Biochemist: The target is a zinc- or iron-chelating domain-containing protein from Xanthomonadales, possibly just one domain of it: MLHPCLRCGACCATYRVAFHWLETDTAGGITPAALTEHLDPHRVAMHGTNAYEPRCKSLVGEVGVAAHCGVYAVRPSPCHELQPAWENGQPSPQCDKARIRHGMQPLTPADFL

The starting design is an 87-residue minibinder: SKLRRLQREYRRLKRLLKTMKREKKEYVAKVRNNPFDELEEYVRKGYKTKEGIIEAFKRYSNVRIKETKKRIKETAREIKKVKKALS

Folding the sequences together gives this model.
Amino acid sequence: MLHPCLRCGACCATYRVAFHWLETDTAGGITPAALTEHLDPHRVAMHGTNAYEPRCKSLVGEVGVAAHCGVYAVRPSPCHELQPAWENGQPSPQCDKARIRHGMQPLTPADFL
Amino acid sequence: SKLRRLQREYRRLKRLLKTMKREKKEYVAKVRNNPFDELEEYVRKGYKTKEGIIEAFKRYSNVRIKETKKRIKETAREIKKVKKALS
């Protein structure tokens, strides 16, 4: 079975992805600065996520149908820290909230079998 | 209208550019004026000197300034195109 997150994309279309400019490639980090916009003197945000109706511009596809991160290997820390619900046996209220916002049911342990 | 939206964006970008240039100067001064051991987030990232921090920030800031200047030029070109289409 394909990983549920390969079809989902809800988190990438729900949350502002803000992080320190030190994580960008201009400072030796992994995330290309070109994929981000200035937020304040300390932070950048992934393009598209600092909006009333967020959607990361690096998200490819349609949320809930077939969506994936087009820049997965260079994701900033907030993207690593958000865990899919039940992937490791633990709940994820942030994952649940994002899915519900986009009209999906929360993930269950069965979705990973 | 499309023209008004573009003119507001142009003014916004010009203000942003001015702010970024000011922030660059202020940030460099702030790093120079603080004891290095009070710059904890940079120490955690492996920086060993204030000059290393300043150099990294200048590289980052220069990328942002260049991007903003490019967008100002693009917006100005689009405004000219819209004005021509209205004449």

What does the site look like?

Structural biologist: The target presents Trp21, Leu22, Ala33 and Ala34 on helices, Thr36, Glu37, His38 and Val44 on strands, and Thr26, Pro41, His42 and His47 on loops. The starting binder cannot be placed on it with confidence. All structures and outcomes here are computed predictions, not measurements.

Biochemist: In the first trial, does Val63Gly in the binder sacrifice binding strength?

Structural biologist: No, predicted strength is about the same. The glycine, in helix 3, finds no steady partner. The starting design remains the parent, the best so far, which only an improvement replaces.

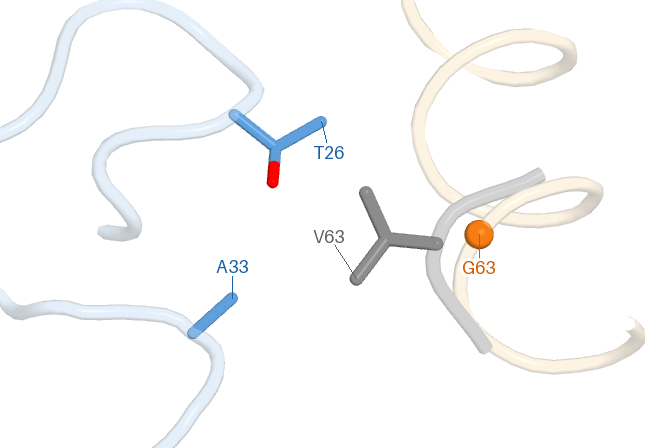
Val63Gly near target Thr26 and Ala33, with the old side chain gray, the new one orange and target residues blue. Only one of the repeated predictions is pictured each time, with dashes for its possible hydrogen bonds; the text follows the consensus of the predictions, so the two can differ.

Biochemist: Does Phe57Tyr/Glu67Asp tend to improve or spoil binding?

Structural biologist: It tends to improve predicted binding, and becomes the parent. Helix 3 now has a defined placement: Tyr57 rests against target Trp21 and hydrogen-bonds to the backbone of target Pro41, which phenylalanine's side chain cannot do. Asp67 makes no lasting contact, though this trial doesn't separate the swaps.

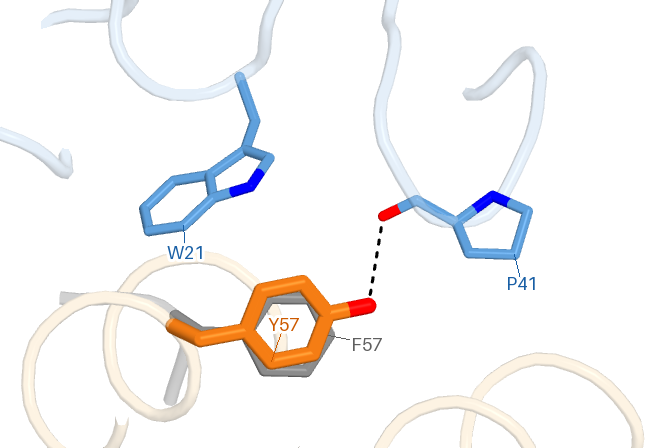
Phe57Tyr with target Trp21 and Pro41.

Biochemist: For Ala56Tyr, which way does binding move?

Structural biologist: Downward: predicted binding deteriorates. Ala56 in helix 3 sits against target Trp21, and with tyrosine the binder's placement becomes uncertain. There is probably too little room for a ring.

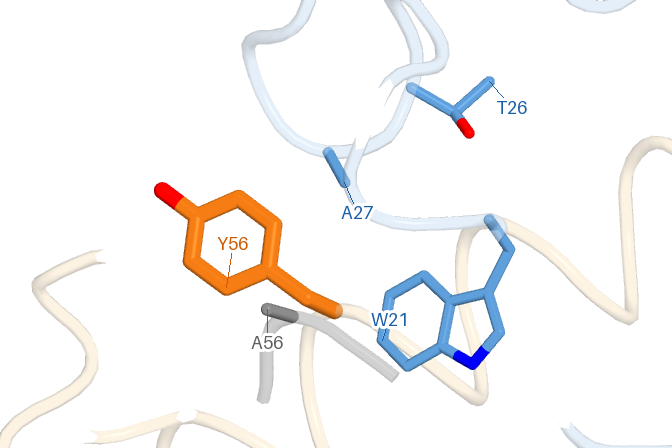
Ala56Tyr with target Trp21, Thr26 and Ala27.

Biochemist: Would Glu23Asp make the binder better?

Structural biologist: Probably, yes, and it is carried forward. This helix 1 residue keeps its hydrogen bond to target His38 and its contact with target Pro41, and now also packs against that histidine. The shorter acid may draw the helix closer: binder Arg12 gains a salt bridge to target Glu37, binder Leu16 meets the same glutamate, and binder Tyr27 reaches the proline.

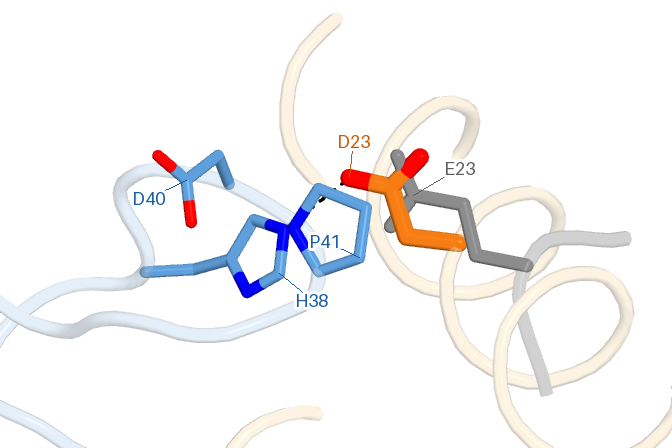
Glu23Asp with target His38, Asp40 and Pro41.

Biochemist: Does Glu40Asn compromise binding relative to the parent?

Structural biologist: No, it is predicted to match it. This helix 2 position gives up hydrogen bonds to target His20 and His42, and binder Tyr27 loses its bond to target Trp21, so these appear dispensable.

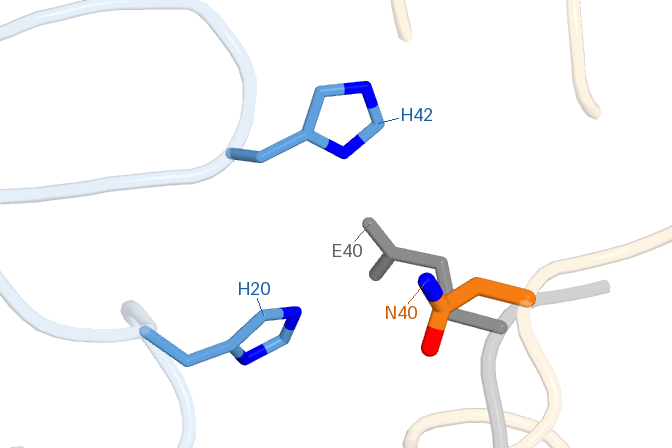
Glu40Asn with target His20 and His42.

Biochemist: Is Met20Leu an upgrade or a downgrade?

Structural biologist: Neither; the prediction is a sideways move. Either hydrophobic side chain lies against target His38 from helix 1. Binder Arg12 and Leu16 let go of target Glu37, and binder Arg64 of target Val44, without evident cost.

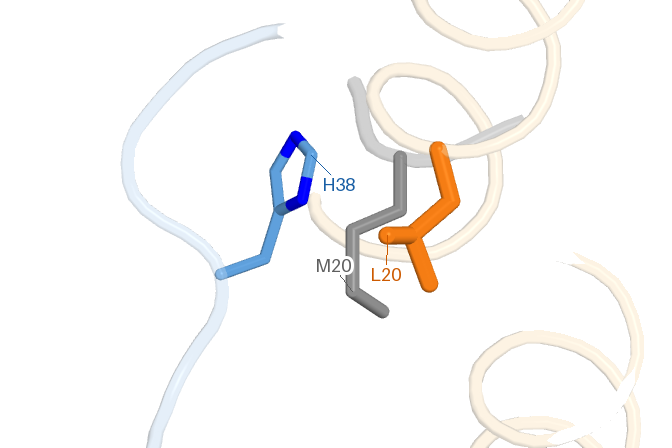
Met20Leu with target His38.

Biochemist: Does Met20Val/Tyr42Met sacrifice binding strength?

Structural biologist: No, predicted strength improves, and both swaps are kept. Val20 still touches target His38. In helix 2, Met42 trades tyrosine's contact with target His20 for target Trp21 and Leu22, a greasy patch that plausibly suits a flexible nonpolar chain. Binder Lys45 also reaches that leucine, while binder Tyr27 leaves the tryptophan. Neither swap can take sole credit.

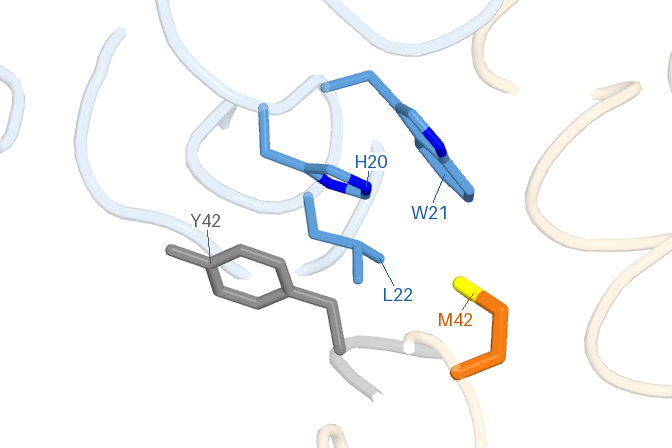
Tyr42Met with target His20, Trp21 and Leu22, the old binder superimposed on the new pose.

Biochemist: Does Glu41Met/Arg59Trp tend to improve or spoil binding?

Structural biologist: It seems to do neither in the prediction. Met41 in helix 2 replaces a hydrogen bond to target His20 with packing, and Trp59 in helix 3 leans on target Thr26, which arginine only grazed. Binder Glu38 also gains a hydrogen bond to target Trp21, but added contacts need not make a better design.

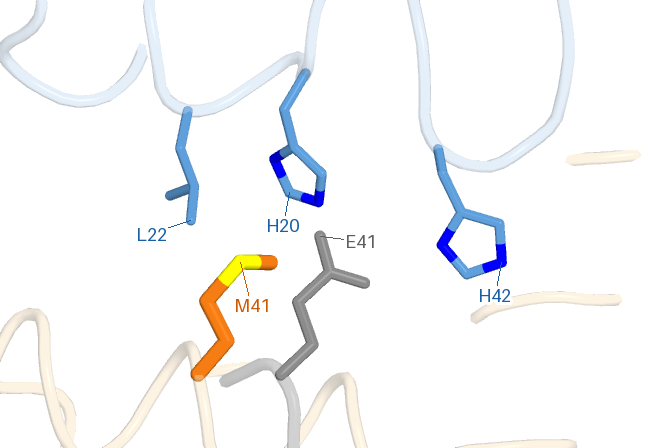
Glu41Met with target His20, Leu22 and His42.

Biochemist: For Asp23Phe/Tyr27Trp, what is the direction of any change?

Structural biologist: Steeply downward: predicted binding deteriorates, and no reliable pose remains. In the parent, Asp23 hydrogen-bonds to target His38 and Tyr27 lies against target His42. Phenylalanine cannot make that bond, and the larger rings may crowd helix 1 off the surface.

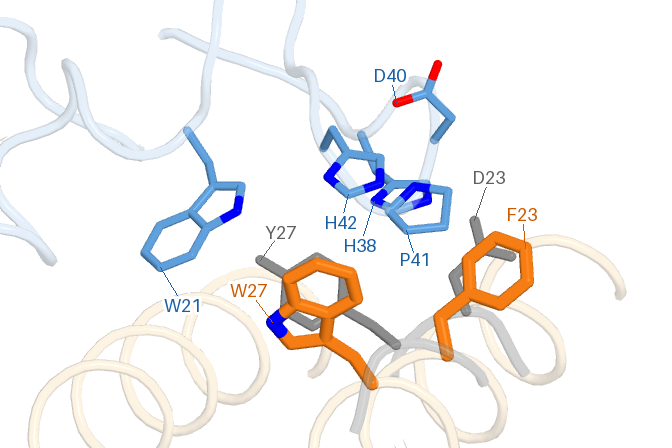
Asp23Phe/Tyr27Trp with target Trp21, His38, Asp40, Pro41 and His42.

Biochemist: Would Tyr57Phe make the binder better?

Structural biologist: Probably not; it looks worse. The ring still meets target Trp21, but loses both the packing and the backbone hydrogen bond at target Pro41. Only the hydroxyl is removed, which suggests that its bond matters.

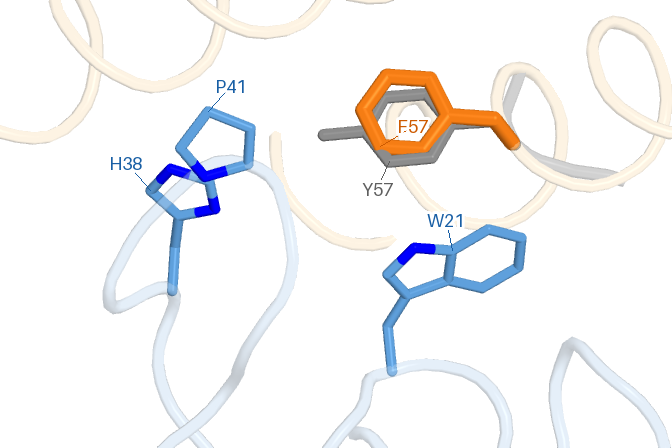
Tyr57Phe with target Trp21, His38 and Pro41.

Biochemist: Does Arg12Tyr/Arg71Lys compromise binding?

Structural biologist: Yes, it is predicted to. Both arginines, in helices 1 and 3, form salt bridges with target Glu37, and Arg71 also hydrogen-bonds to target His47. Tyr12 merely brushes the glutamate, and Lys71 the histidine. Lysine keeps the charge, so arginine's reach may count, although either swap could cause the loss.

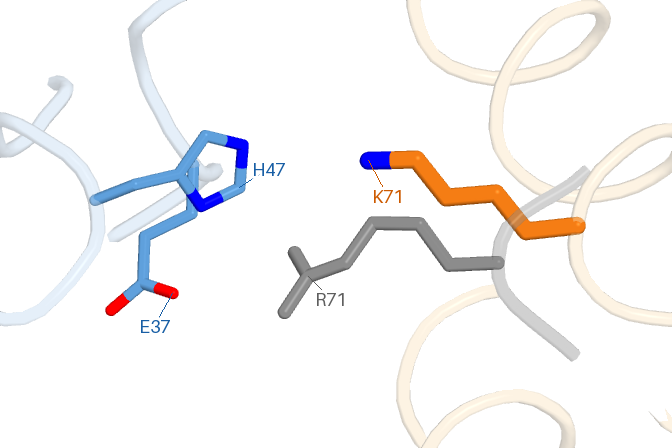
Arg71Lys with target Glu37 and His47.

Biochemist: Is Glu41Thr/Arg59Ser an upgrade or a downgrade?

Structural biologist: Neither; computed binding holds level. Thr41 loses the hydrogen bond to target His20, and Ser59 loses a faint touch on target Thr26. With large and small replacements tolerated, both positions look peripheral.

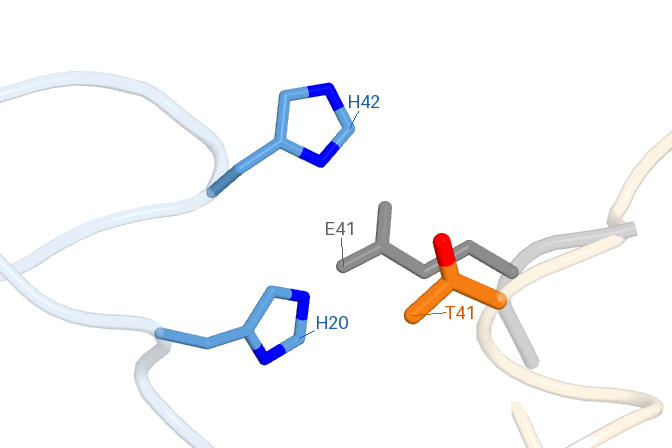
Glu41Thr with target His20 and His42.

Biochemist: Does Leu16Ala/Arg59Pro/Arg71Leu sacrifice binding strength?

Structural biologist: Yes, a great deal of predicted strength. None of the new residues holds a target contact. Gone are Leu16's packing against target Glu37 and His38, and Arg71's bonds to target Glu37 and His47. Proline may also distort helix 3, so the blame cannot be apportioned.

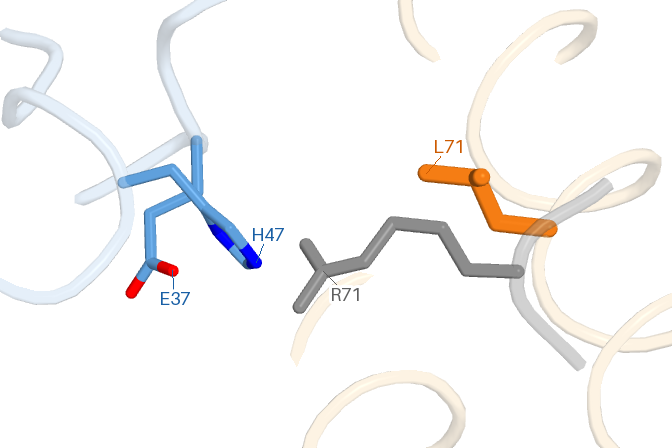
Arg71Leu with target Glu37 and His47.

Biochemist: Does Arg12Tyr/Tyr57Phe/Arg71His tend to improve or spoil binding?

Structural biologist: It spoils predicted binding badly, leaving no trustworthy placement. The swaps remove both arginines that pair with target Glu37 and the hydroxyl that bonds to target Pro41. Those losses probably compound.

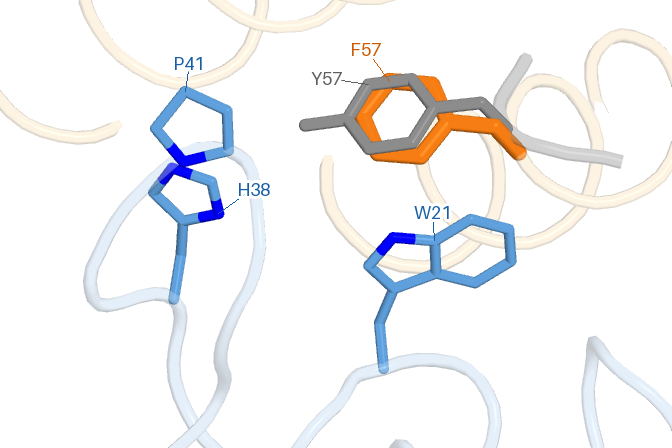
Tyr57Phe with target Trp21, His38 and Pro41.

Biochemist: For Arg64Met, which way does binding move?

Structural biologist: Upward: predicted binding improves, giving a new parent. Arg64 in helix 3 hydrogen-bonds to target Ala33 and Thr36 and touches target His38. Methionine forgoes those bonds and lies across target Glu37 and His38, while binder Tyr60 gains packing on that histidine. A nonpolar chain may fit here without the cost of burying a charge.

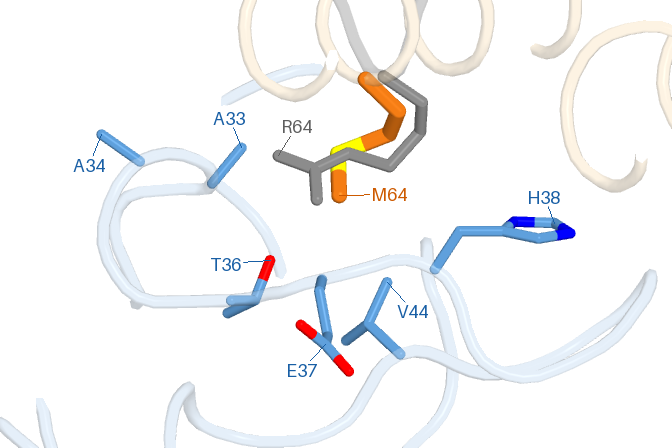
Arg64Met with target Ala33, Ala34, Thr36, Glu37, His38 and Val44.

Biochemist: Would Tyr47Met/Arg59Glu/Asp67Glu make the binder better?

Structural biologist: Probably, yes, and all three are kept. Binder loop position 47 loses its contact with target Leu22, but Glu59 settles against target Thr26 and Glu67 against target Ala34, where their predecessors hardly reached. Binder Tyr60 gains target Thr26, and binder Val63 shifts from there to target Ala33 and Ala34. Together the swaps may seat helix 3 better.

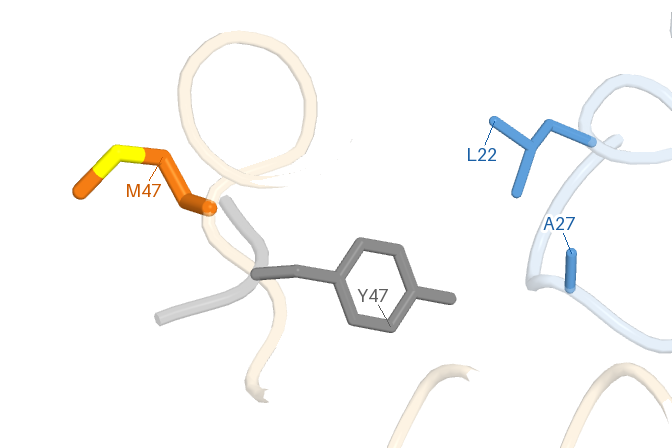
Tyr47Met with target Leu22 and Ala27.

Biochemist: Does Met64Arg compromise binding relative to this parent?

Structural biologist: Yes, severely, by prediction. Arginine recovers its hydrogen bonds to target Ala33 and Thr36, but binder Glu59 and Tyr60 come off target Thr26, and Tyr60 loses its hydrogen bond to target His38. Accommodating arginine apparently unsettles its neighbours.

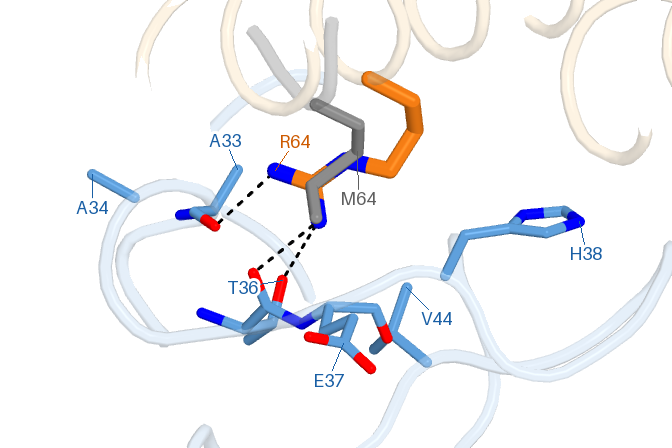
Met64Arg with target Ala33, Ala34, Thr36, Glu37, His38 and Val44.

Biochemist: Is Ile53Arg an upgrade or a downgrade?

Structural biologist: Neither; a predicted sideways move. Ile53 in helix 3 only skims target Trp21, and arginine finds no consistent partner, so little seems at stake.

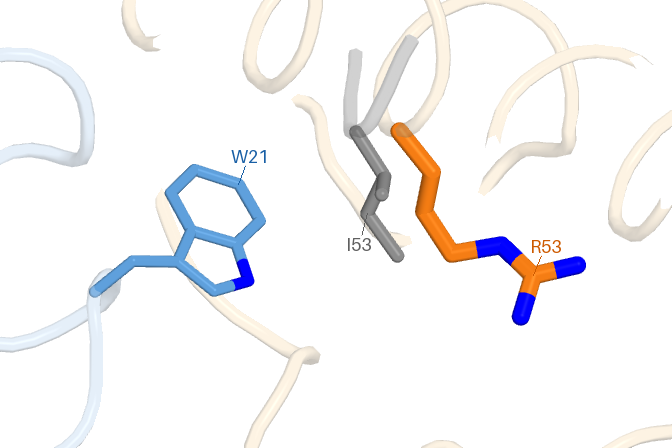
Ile53Arg with target Trp21.

Biochemist: Does Tyr57Arg sacrifice binding strength?

Structural biologist: No, predicted strength is preserved, and the parent stays. Like tyrosine, arginine lies against target Trp21 and hydrogen-bonds to the backbone of target Pro41. Doing both jobs seems to matter more than being aromatic.

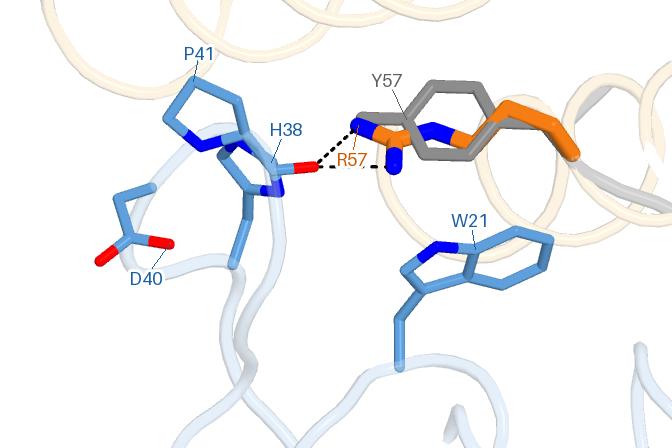
Tyr57Arg with target Trp21, His38, Asp40 and Pro41.

Biochemist: Which design is best overall?

Structural biologist: The parent from the Tyr47Met/Arg59Glu/Asp67Glu trial: SKLRRLQREYRRLKRLLKTVKRDKKEYVAKVRNNPFDELEEMVRKGMKTKEGIIEAYKEYSNVMIKETKKRIKETAREIKKVKKALS

It differs from the start by Met20Val/Glu23Asp/Tyr42Met/Tyr47Met/Phe57Tyr/Arg59Glu/Arg64Met, with position 67 back at glutamate. Its predicted binding is far better, and its interface is confidently modelled.

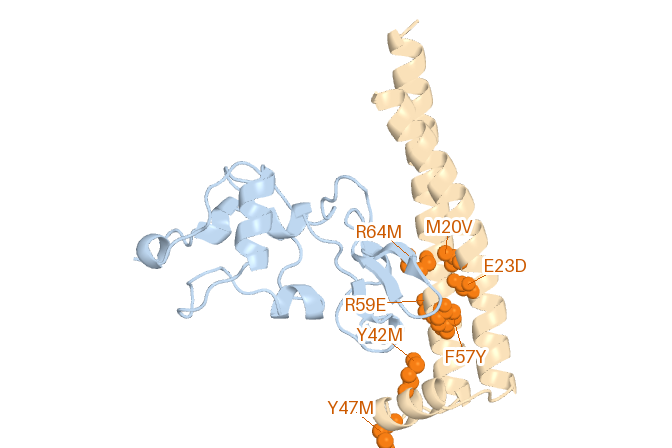
The whole final complex, with the target pale blue, the binder pale orange and side chains that differ from the start as orange spheres.

Biochemist: So what does this target want from a binder?

Structural biologist: The predictions favor an interface carried by helices 1 and 3. On helix 1, they favor a short acid at 23 bonding to target His38, with hydrophobic side chains at 16 and 20 against the same ring. Arginines at binder positions 12 and 71, changed only in combinations, look worth keeping: in the best design, the first pairs with target Glu37, and the second bonds to the backbone of target Ala34 and Thr36.

On helix 3, they favor a small residue at 56, methionine over arginine at 64, and a side chain at 57 that both covers target Trp21 and donates a hydrogen bond to target Pro41. Binder Tyr60, never varied, spans the middle of the site, while binder Met42 covers target Leu22 from helix 2. Binder positions 40, 41 and 53 look permissive.

The predictions argue against bulk at 56, large rings at 23 and 27 together, losing the donor at 57, replacing arginine at 71 along with its helix 1 partners at target Glu37, and putting arginine at 64 for the sake of its hydrogen bonds.